Interviewer: The target is pullulanase from Bacillales, possibly a single domain of it: MEIKEVKVDKIKDPFGILSGQRYEFLLNVEVDEEDELFTPSGLYVRVVYAAAAEGSDSRIVTHEIRERGTDKVLDFELEEEELAEFAAFCSAHVAESDKK

The starting antibody Fv, numbered sequentially along each chain, is: VH: DVQLQESGPSLVKPSQTLSLTCSVTGDTSKIRILSWIRKFPGNRLEYMGFVFSSGPTGYNPSLKSRISITRDTSKNQYYLDLNSVTTEDTATYYCANFHGVYWGQGTLVTVSA VL: DIVLTQSPATLSVTPGNSVSLSCRASQSVGNKLHWYQQKSHESPRLLIKYTNKLESGIPSRFSGSGSGTDFTLSINSVETEDFGMYFCQQFDPTRITFGGGTKLEIK

Co-folded model of the target and the binder:
Amino acid sequence: MEIKEVKVDKIKDPFGILSGQRYEFLLNVEVDEEDELFTPSGLYVRVVYAAAAEGSDSRIVTHEIRERGTDKVLDFELEEEELAEFAAFCSAHVAESDKK
Amino acid sequence: DVQLQESGPSLVKPSQTLSLTCSVTGDTSKIRILSWIRKFPGNRLEYMGFVFSSGPTGYNPSLKSRISITRDTSKNQYYLDLNSVTTEDTATYYCANFHGVYWGQGTLVTVSA
Amino acid sequence: DIVLTQSPATLSVTPGNSVSLSCRASQSVGNKLHWYQQKSHESPRLLIKYTNKLESGIPSRFSGSGSGTDFTLSINSVETEDFGMYFCQQFDPTRITFGGGTKLEIK
Repeated sequence: MEIKEVKVDKIKDPFGILSGQRYEFLLNVEVDEEDELFTPSGLYVRVVYAAAAEGSDSRIVTHEIRERGTDKVLDFELEEEELAEFAAFCSAHVAESDKK
Repeated sequence: DVQLQESGPSLVKPSQTLSLTCSVTGDTSKIRILSWIRKFPGNRLEYMGFVFSSGPTGYNPSLKSRISITRDTSKNQYYLDLNSVTTEDTATYYCANFHGVYWGQGTLVTVSA
Repeated sequence: DIVLTQSPATLSVTPGNSVSLSCRASQSVGNKLHWYQQKSHESPRLLIKYTNKLESGIPSRFSGSGSGTDFTLSINSVETEDFGMYFCQQFDPTRITFGGGTKLEIK
């Protein structure tokens, strides 16, 4: 599964309940045509990423694999190694967005 | 069935840019994220940063002002540039996949006047 | 930065005996901790991923345990090929770091 394009938005926490800043990433991904997940319209992964605060982990809070066009949530989950790659991607893109 | 190999100069002068290449052969699809790691004299390892084959990078904050990791996917090559080196940058430099399964053999770079 | 402290710095063992190597994190890393072996003149070799998952091709005498801040690499019945350096690595937060290493040497 290869990440192609990204959209990121900050999740608002007006009451200060969450530890650290959370982000919603919509990550366009590609899979091989032989993959169980393959669909002609394409896939994206929605990731809620919590950036580390002092003493708190950076982590993927939740993720969903969705079909493009329909936004249908598919009944599949990322494997641990894929999650680590997505977390690295989110971490890199959070640093870039913070420069503004 | 994937091979990584570092190449570049073994001697660099202080204040110059250290430039290394990691060449990937075999099953190149096994390398989606390429990492650079270095080992100092005294056996201390430092993670330097990574690049996705699609382009995004992540850098060790202590190196962020001096480091650039890039790639040329048509050549299956990945590059490390470290600017403004000092003798403290003397180390063995490795490329590896992000998950640490595949490593190059390492290349010793000495920074000396 | 998350500091990983490995102890002891050097561990002397007679082949056939068992040992445990410690890695302590300055803050929780969940289960996101790997163990590597590095012998002289070789590249690091991944042994254990995600605290306790044995990497393919690694002998079953290696095992990992722990969580959060305290992690252990165990080697049951050390063999002569096991001597060398051992490093832990964490990858949970925004920065990946390694421990300072433990040297396993013949007693």

Designer: Every structure and binding outcome here comes from prediction rather than measurement.

Interviewer: The first trial makes light-chain substitutions L:p.Tyr50Phe, L:p.Phe91Arg and L:p.Pro93Arg. L:Tyr50 lies against target Glu80 and hydrogen-bonds to its backbone, while L:Phe91 and L:Pro93 graze target Ala84 and Ser58. Weaker or stronger?

Designer: Much weaker, by prediction, with no reliable pose. Phenylalanine lacks tyrosine's hydrogen-bonding hydroxyl, and the arginines may crowd the interface, but their effects can't be separated.

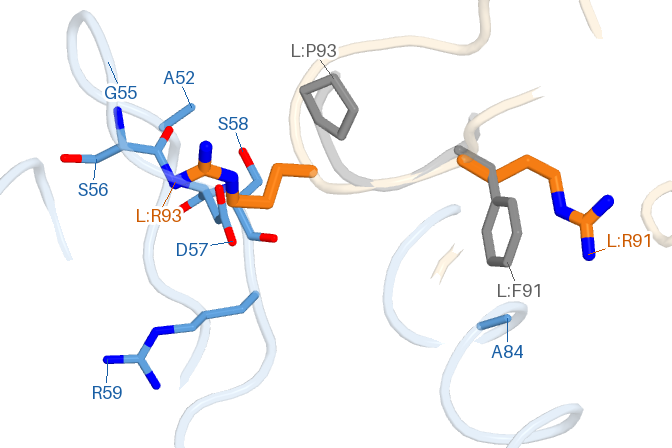
L:p.Pro93Arg and L:p.Phe91Arg overlaid on the parent's pose near target Asp57, Ser58 and Ala84, with old side chains gray, new ones orange and target residues blue. Each close-up shows one of several predicted models, with close polar atoms joined by dashes; the description keeps to bonds found in a majority of the models.

Interviewer: Keeping prefixes for the binder and none for the target, take heavy-chain H:p.Thr57Ala and H:p.Gly58Leu in CDR-H2. Both old residues just brush Ala92. What's the likely effect?

Designer: Likely a gain in binding, and this becomes the parent, our best design so far. H:Ala57 remains marginal, but H:Leu58 rests against Ser91 and Ala92. Leucine plausibly covers helix surface that glycine leaves bare, though neither substitution is tried alone.

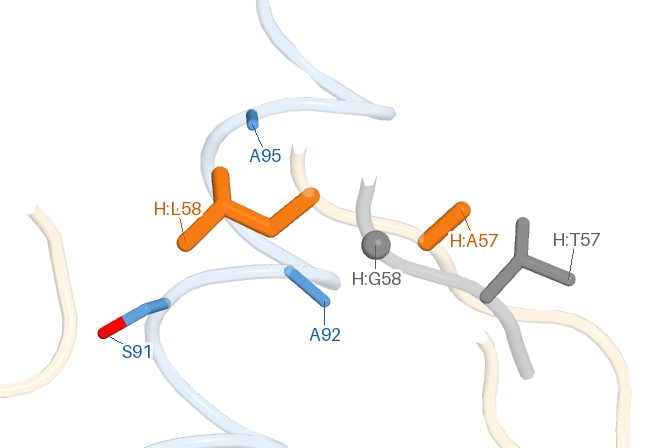
H:p.Gly58Leu and H:p.Thr57Ala beside target Ser91, Ala92 and Ala95.

Interviewer: Imagine the new parent with H:p.Pro56Ile, L:p.Asn31His and L:p.Phe91Glu. H:Pro56 now only skims Phe89 and Ala92, L:Asn31 hydrogen-bonds to Glu80, and L:Phe91 grazes Ala84. How would affinity compare?

Designer: Higher predicted affinity, so all three carry forward. H:Ile56 nestles against Phe89, Ala92 and His93. L:His31 keeps the Glu80 bond and adds packing, while L:Glu91 stays peripheral. Fuller contact at both ends of the helix may explain the gain.

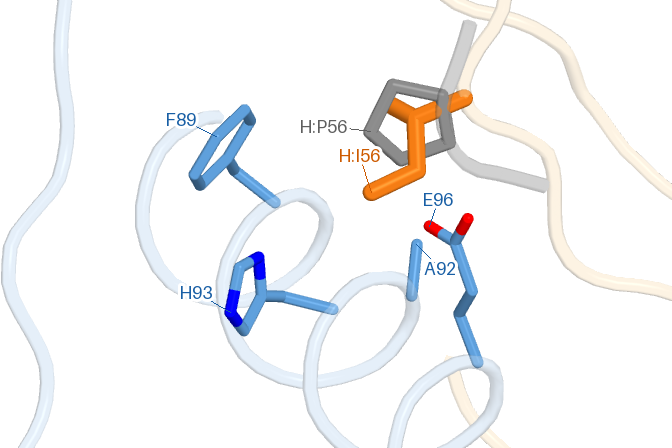
H:p.Pro56Ile beside target Phe89, Ala92 and His93.

Interviewer: H:Phe50 sits on Ala88, and L:Lys53 forms a salt bridge with Glu80. Do H:p.Phe50His and L:p.Lys53Ile improve binding?

Designer: No, predicted binding is far worse, and the pose changes. H:His50 has no stable contact, and L:Ile53 lands on Pro40. Giving up a nonpolar contact and a charge pair together probably unseats the binder.

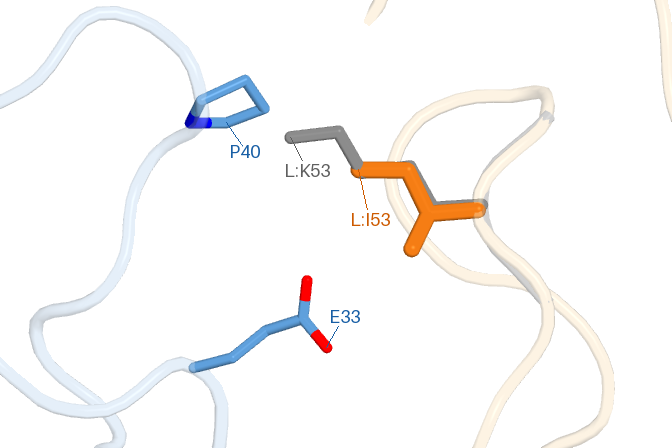
L:p.Lys53Ile near target Glu33 and Pro40, with the parent overlaid on the variant's pose.

Interviewer: Next come H:p.Phe50Tyr, H:p.Phe52Ser and L:p.Pro93Ile. Both phenylalanines contact Ala88, H:Phe52 also meets Phe89, and L:Pro93 now lies against Ala87, Ala88 and Ser91. Weaker or stronger?

Designer: Far weaker in the prediction, which finds no dependable pose. All three surround Ala88, whose small methyl group lets rings approach closely. I suspect that fit is disrupted, most obviously by shrinking a phenylalanine to serine.

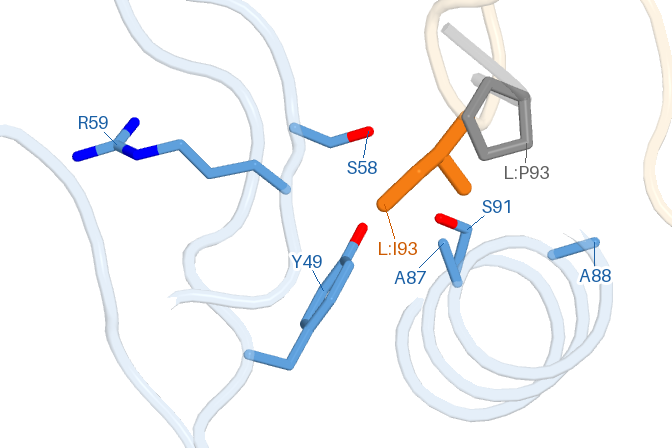
L:p.Pro93Ile overlaid on the parent's pose near target Ala87, Ala88 and Ser91.

Interviewer: H:Leu58 covers Ser91 and Ala92, while L:Asp92 hydrogen-bonds to Ser58, including its backbone. What's the likely effect of H:p.Leu58Glu with L:p.Asp92Gly?

Designer: Likely a large loss in binding, with no clear placement. Glutamate brings charge to an uncharged patch, and glycine has no side chain to hold the target loop. Either could be responsible.

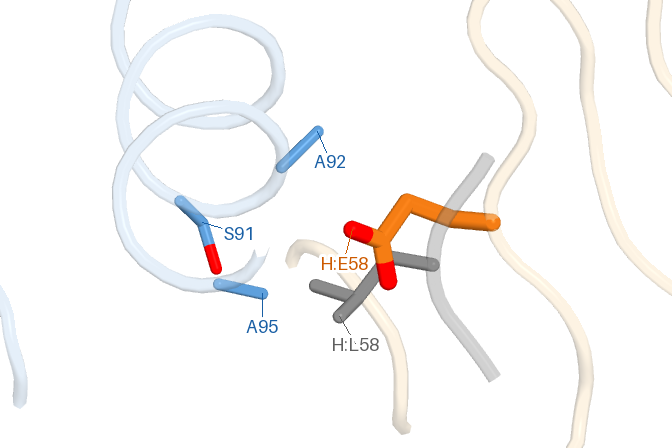
H:p.Leu58Glu beside target Ser91, Ala92 and Ala95.

Interviewer: Suppose the parent takes H:p.Ile33Leu, H:p.Leu58Phe and L:p.Ser28Ala. H:Ile33 leans on Glu85, H:Leu58 on Ser91 and Ala92, and L:Ser28 hardly reaches Asp57. How would affinity compare?

Designer: Much lower predicted affinity, and the pose is unresolved. Both heavy-chain positions stay hydrophobic, so shape may matter as much as greasiness, but the contacts don't establish a cause.

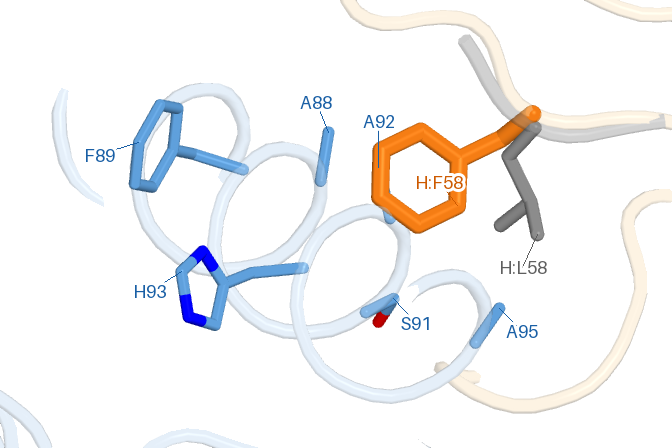
H:p.Leu58Phe overlaid on the parent's pose near target Ser91, Ala92 and Ala95.

Interviewer: In CDR-H3, H:Phe98 covers Ala84 and Ala88, and H:His99 touches Glu81 and hydrogen-bonds to Glu85. L:Tyr50 holds Glu80. Do H:p.Phe98Tyr, H:p.His99Arg and L:p.Tyr50Gln improve binding?

Designer: No, they make modelled binding far worse, leaving no trustworthy pose. Arginine looks attractive beside glutamates, but may fit poorly. Adding a hydroxyl near the alanines or removing the ring on Glu80 could equally be costly.

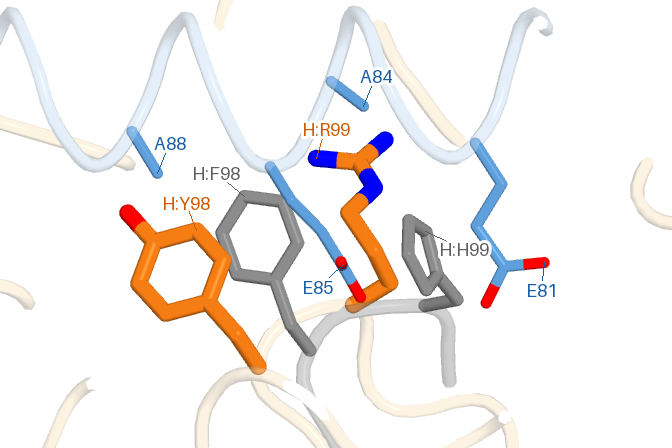
H:p.His99Arg and H:p.Phe98Tyr beside target Glu81, Ala84, Glu85 and Ala88.

Interviewer: Now consider H:p.Arg32Ile, L:p.Glu91Tyr and L:p.Asp92Ser. H:Arg32 makes a salt bridge with Glu85, L:Glu91 brushes Ala84, and L:Asp92 bonds to Ser58. Weaker or stronger?

Designer: Predicted to be much weaker. H:Ile32 and L:Ser92 make no lasting contact, and L:Tyr91 only grazes Glu80. H:Leu58 also loses Ser91, and L:Pro93 loses Ala88 and Ser91, suggesting that the polar anchors help keep neighbouring packing in place.

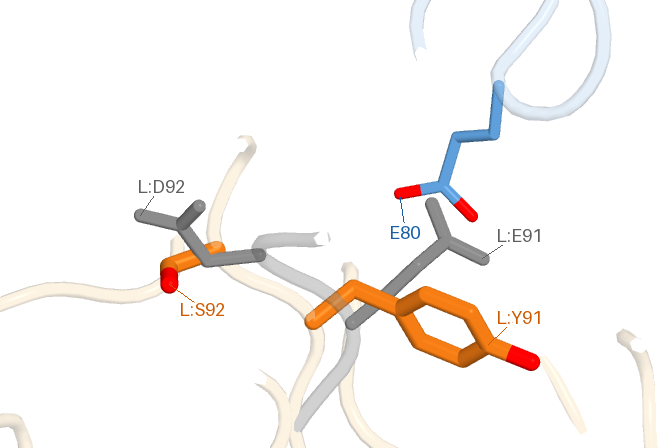
L:p.Asp92Ser and L:p.Glu91Tyr with target Glu80, the parent overlaid on the variant's pose.

Interviewer: What's the likely effect of H:p.Phe50Asp, L:p.Asp92Tyr and L:p.Arg95Ser? The old residues respectively rest on Ala88, bond to Ser58 and skim Ser56.

Designer: Likely a loss in binding. H:Asp50 and L:Ser95 have no steady partner, while L:Tyr92 packs and hydrogen-bonds with Asp57. L:Pro93 trades Ala88 and Ser91 for Ser58, H:Phe98 gains Glu85, and L:Thr94 gains Ala87. Apparently those additions don't repay the lost grip around Ala88 and the Ser58 bonds.

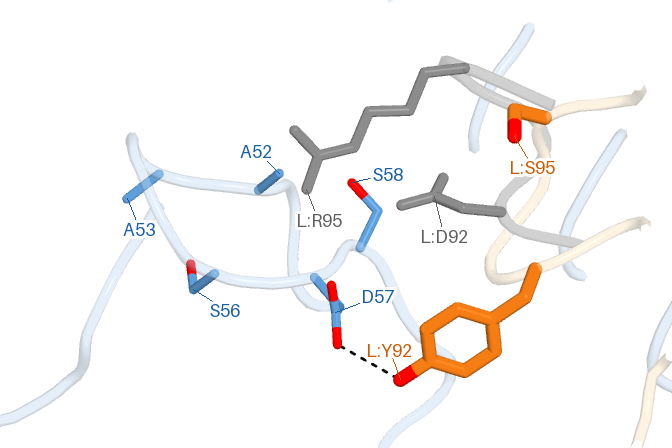
L:p.Asp92Tyr and L:p.Arg95Ser beside target Ser56, Asp57 and Ser58.

Interviewer: Picture the parent with just H:p.Phe52Met and L:p.Pro93Lys. H:Phe52 meets Ala88 and Phe89, and L:Pro93 meets Ala87, Ala88 and Ser91. How would affinity compare?

Designer: Far lower computed affinity, without a credible pose. Both substitutions replace a ring with a flexible chain, and lysine adds charge near alanines. That probably spoils a close fit.

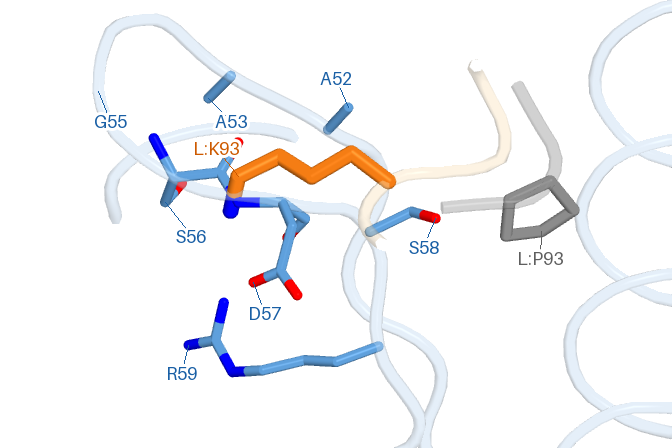
L:p.Pro93Lys overlaid on the parent's pose near target Ser56, Asp57 and Ser58.

Interviewer: H:Ile33 rests on Glu85, and L:Thr94 lightly touches Tyr49, Ala52, Ser58 and Ser91. Do H:p.Ile33Phe and L:p.Thr94Ile improve binding?

Designer: No, binding is predicted to be much worse. Yet H:Phe33 still lies on Glu85, and L:Ile94 still brushes Tyr49, Ser58 and Ser91. L:His31 loses its packing against Glu80, but such small changes don't explain so large a drop.

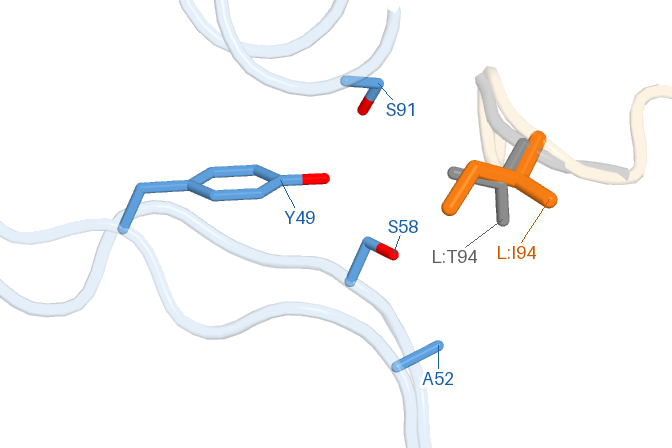
L:p.Thr94Ile beside target Tyr49, Ala52, Ser58 and Ser91.

Interviewer: Take H:p.Ile33Tyr, H:p.Leu58Val and L:p.Arg95Asn. H:Ile33 contacts Glu85, H:Leu58 contacts Ser91 and Ala92, and L:Arg95 is at the fringe by Ser56. Weaker or stronger?

Designer: Much weaker as modelled, with no settled pose. Valine may fall short of the helix. H:Ile33 may also need its particular shape, since variants with leucine, phenylalanine and tyrosine all fare badly, though always alongside other substitutions.

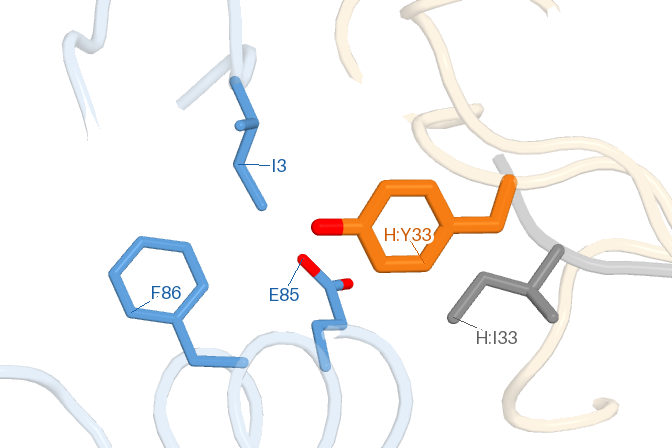
H:p.Ile33Tyr beside target Ile3, Glu85 and Phe86.

Interviewer: L:Tyr50 packs against Glu80 and bonds to its backbone, and L:Asp92 bonds to Ser58. What's the likely effect of L:p.Tyr50Lys and L:p.Asp92Met?

Designer: Likely a steep loss in binding, and no convincing pose emerges. Lysine complements the nearby glutamates but lacks tyrosine's ring and hydroxyl, while methionine is a poor hydrogen-bond partner. Charge matching alone seems insufficient.

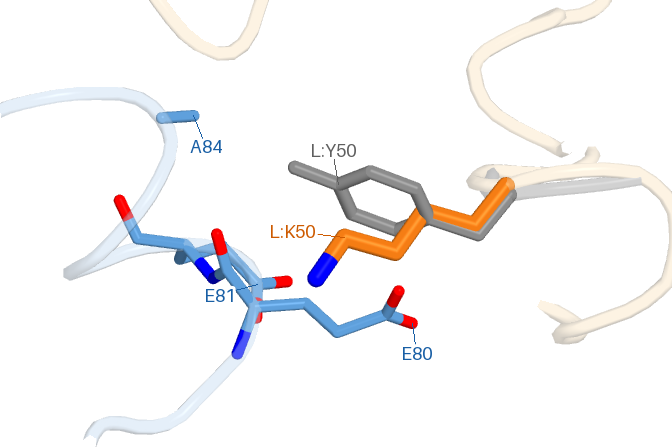
L:p.Tyr50Lys overlaid on the parent's pose near target Glu80, Glu81 and Ala84.

Interviewer: Imagine H:p.Ile56Ala together with the reversion L:p.His31Asn. H:Ile56 covers Phe89, Ala92 and His93, and L:His31 both packs and bonds with Glu80. How would affinity compare?

Designer: Much lower predicted affinity. H:Ala56 scarcely reaches Ala92, and L:Asn31 keeps the hydrogen bond without the packing. This suggests the pair contributes to the earlier gain, without saying which matters more.

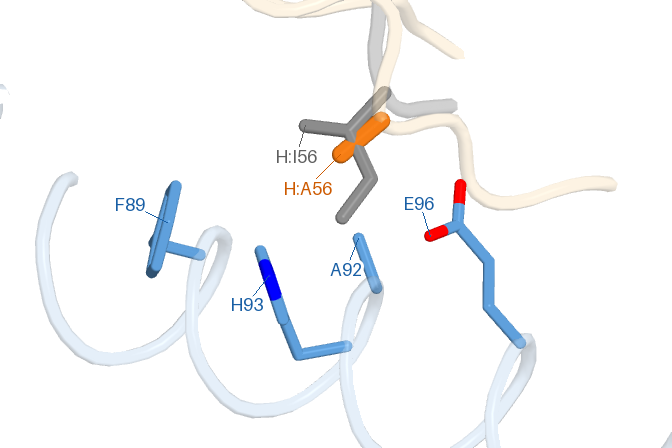
H:p.Ile56Ala beside target Phe89, Ala92 and His93.

Interviewer: H:His99 engages Glu81 and Glu85, L:Glu91 skims Ala84, and L:Asp92 bonds to Ser58. Do H:p.His99Tyr, L:p.Glu91Ile and L:p.Asp92Glu improve binding?

Designer: No, predicted binding is worse. H:Tyr99 hydrogen-bonds to Glu85 and the Glu81 backbone, while L:Ile91 has no steady contact. L:Glu92 still bonds to Ser58, but no longer to its backbone, and presses against the like-charged Asp57. L:Pro93 loses Ser91. The longer acid may suit this loop less well.

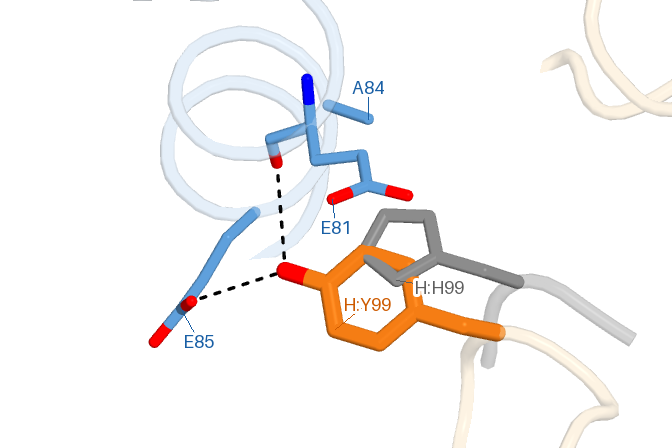
H:p.His99Tyr beside target Glu81, Ala84 and Glu85.

Interviewer: H:Arg32 pairs with Glu85, and L:Asp92 holds Ser58. With H:p.Arg32Asn and L:p.Asp92Thr, is the binder weaker or stronger?

Designer: Weaker, the prediction says. H:Asn32 offers Glu85 a hydrogen bond instead of a salt bridge, L:Thr92 merely grazes Asp57, and L:Pro93 again loses Ser91. Neutral polar groups seem to be incomplete replacements for these charged ones.

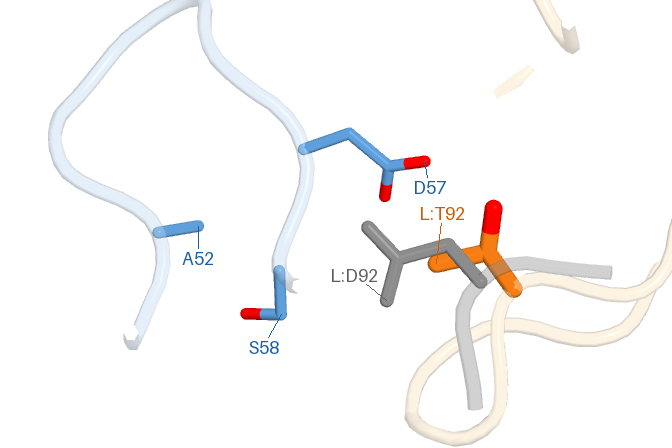
L:p.Asp92Thr beside target Ala52, Asp57 and Ser58.

Interviewer: Which design comes out best overall?

Designer: The one from the third trial, carrying H:p.Pro56Ile, H:p.Thr57Ala, H:p.Gly58Leu, L:p.Asn31His and L:p.Phe91Glu. It is predicted to bind far better than the start, with moderate confidence in the interface.

Its sequence is: VH: DVQLQESGPSLVKPSQTLSLTCSVTGDTSKIRILSWIRKFPGNRLEYMGFVFSSGIALYNPSLKSRISITRDTSKNQYYLDLNSVTTEDTATYYCANFHGVYWGQGTLVTVSA VL: DIVLTQSPATLSVTPGNSVSLSCRASQSVGHKLHWYQQKSHESPRLLIKYTNKLESGIPSRFSGSGSGTDFTLSINSVETEDFGMYFCQQEDPTRITFGGGTKLEIK

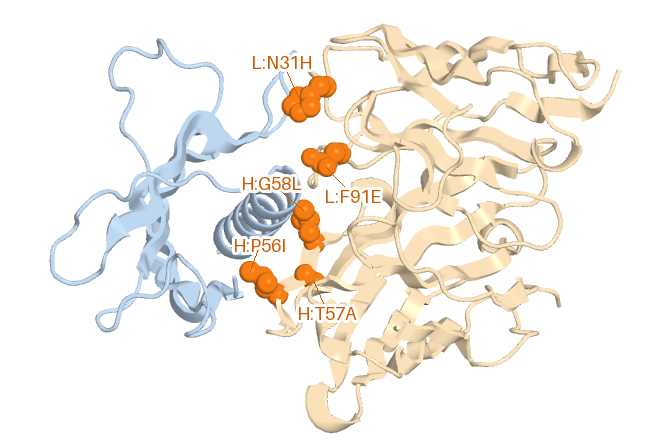
The whole final complex, with the target pale blue, the binder pale orange and side chains that differ from the start as orange spheres.

Interviewer: What does this target want from a binder?

Designer: The predictions favor following the changing chemistry of one helical stretch. At its acidic end, L:Lys53, L:Lys49 and H:Arg32 supply positive charges for Glu80, Glu81 and Glu85 respectively. L:Tyr50, L:His31 and H:His99 add rings that both pack and hydrogen-bond, and H:Ile33 leans on Glu85.

The alanine-rich middle, around Ala88, suits close nonpolar packing from H:Phe50, H:Phe52, H:Phe98 and L:Pro93. Farther along, H:Ile56 and H:Leu58 provide branched hydrophobic side chains for Phe89, Ser91, Ala92 and His93. Beside the helix, the short L:Asp92 holds loop residue Ser58.

Since substitutions always come in groups, individual preferences remain inferences. Still, the predictions favor filling out light contacts while preserving established ones. They argue against putting charge on the alanine-rich face, removing salt bridges, exchanging packed rings for flexible chains, or assuming that any hydrophobic side chain can replace another.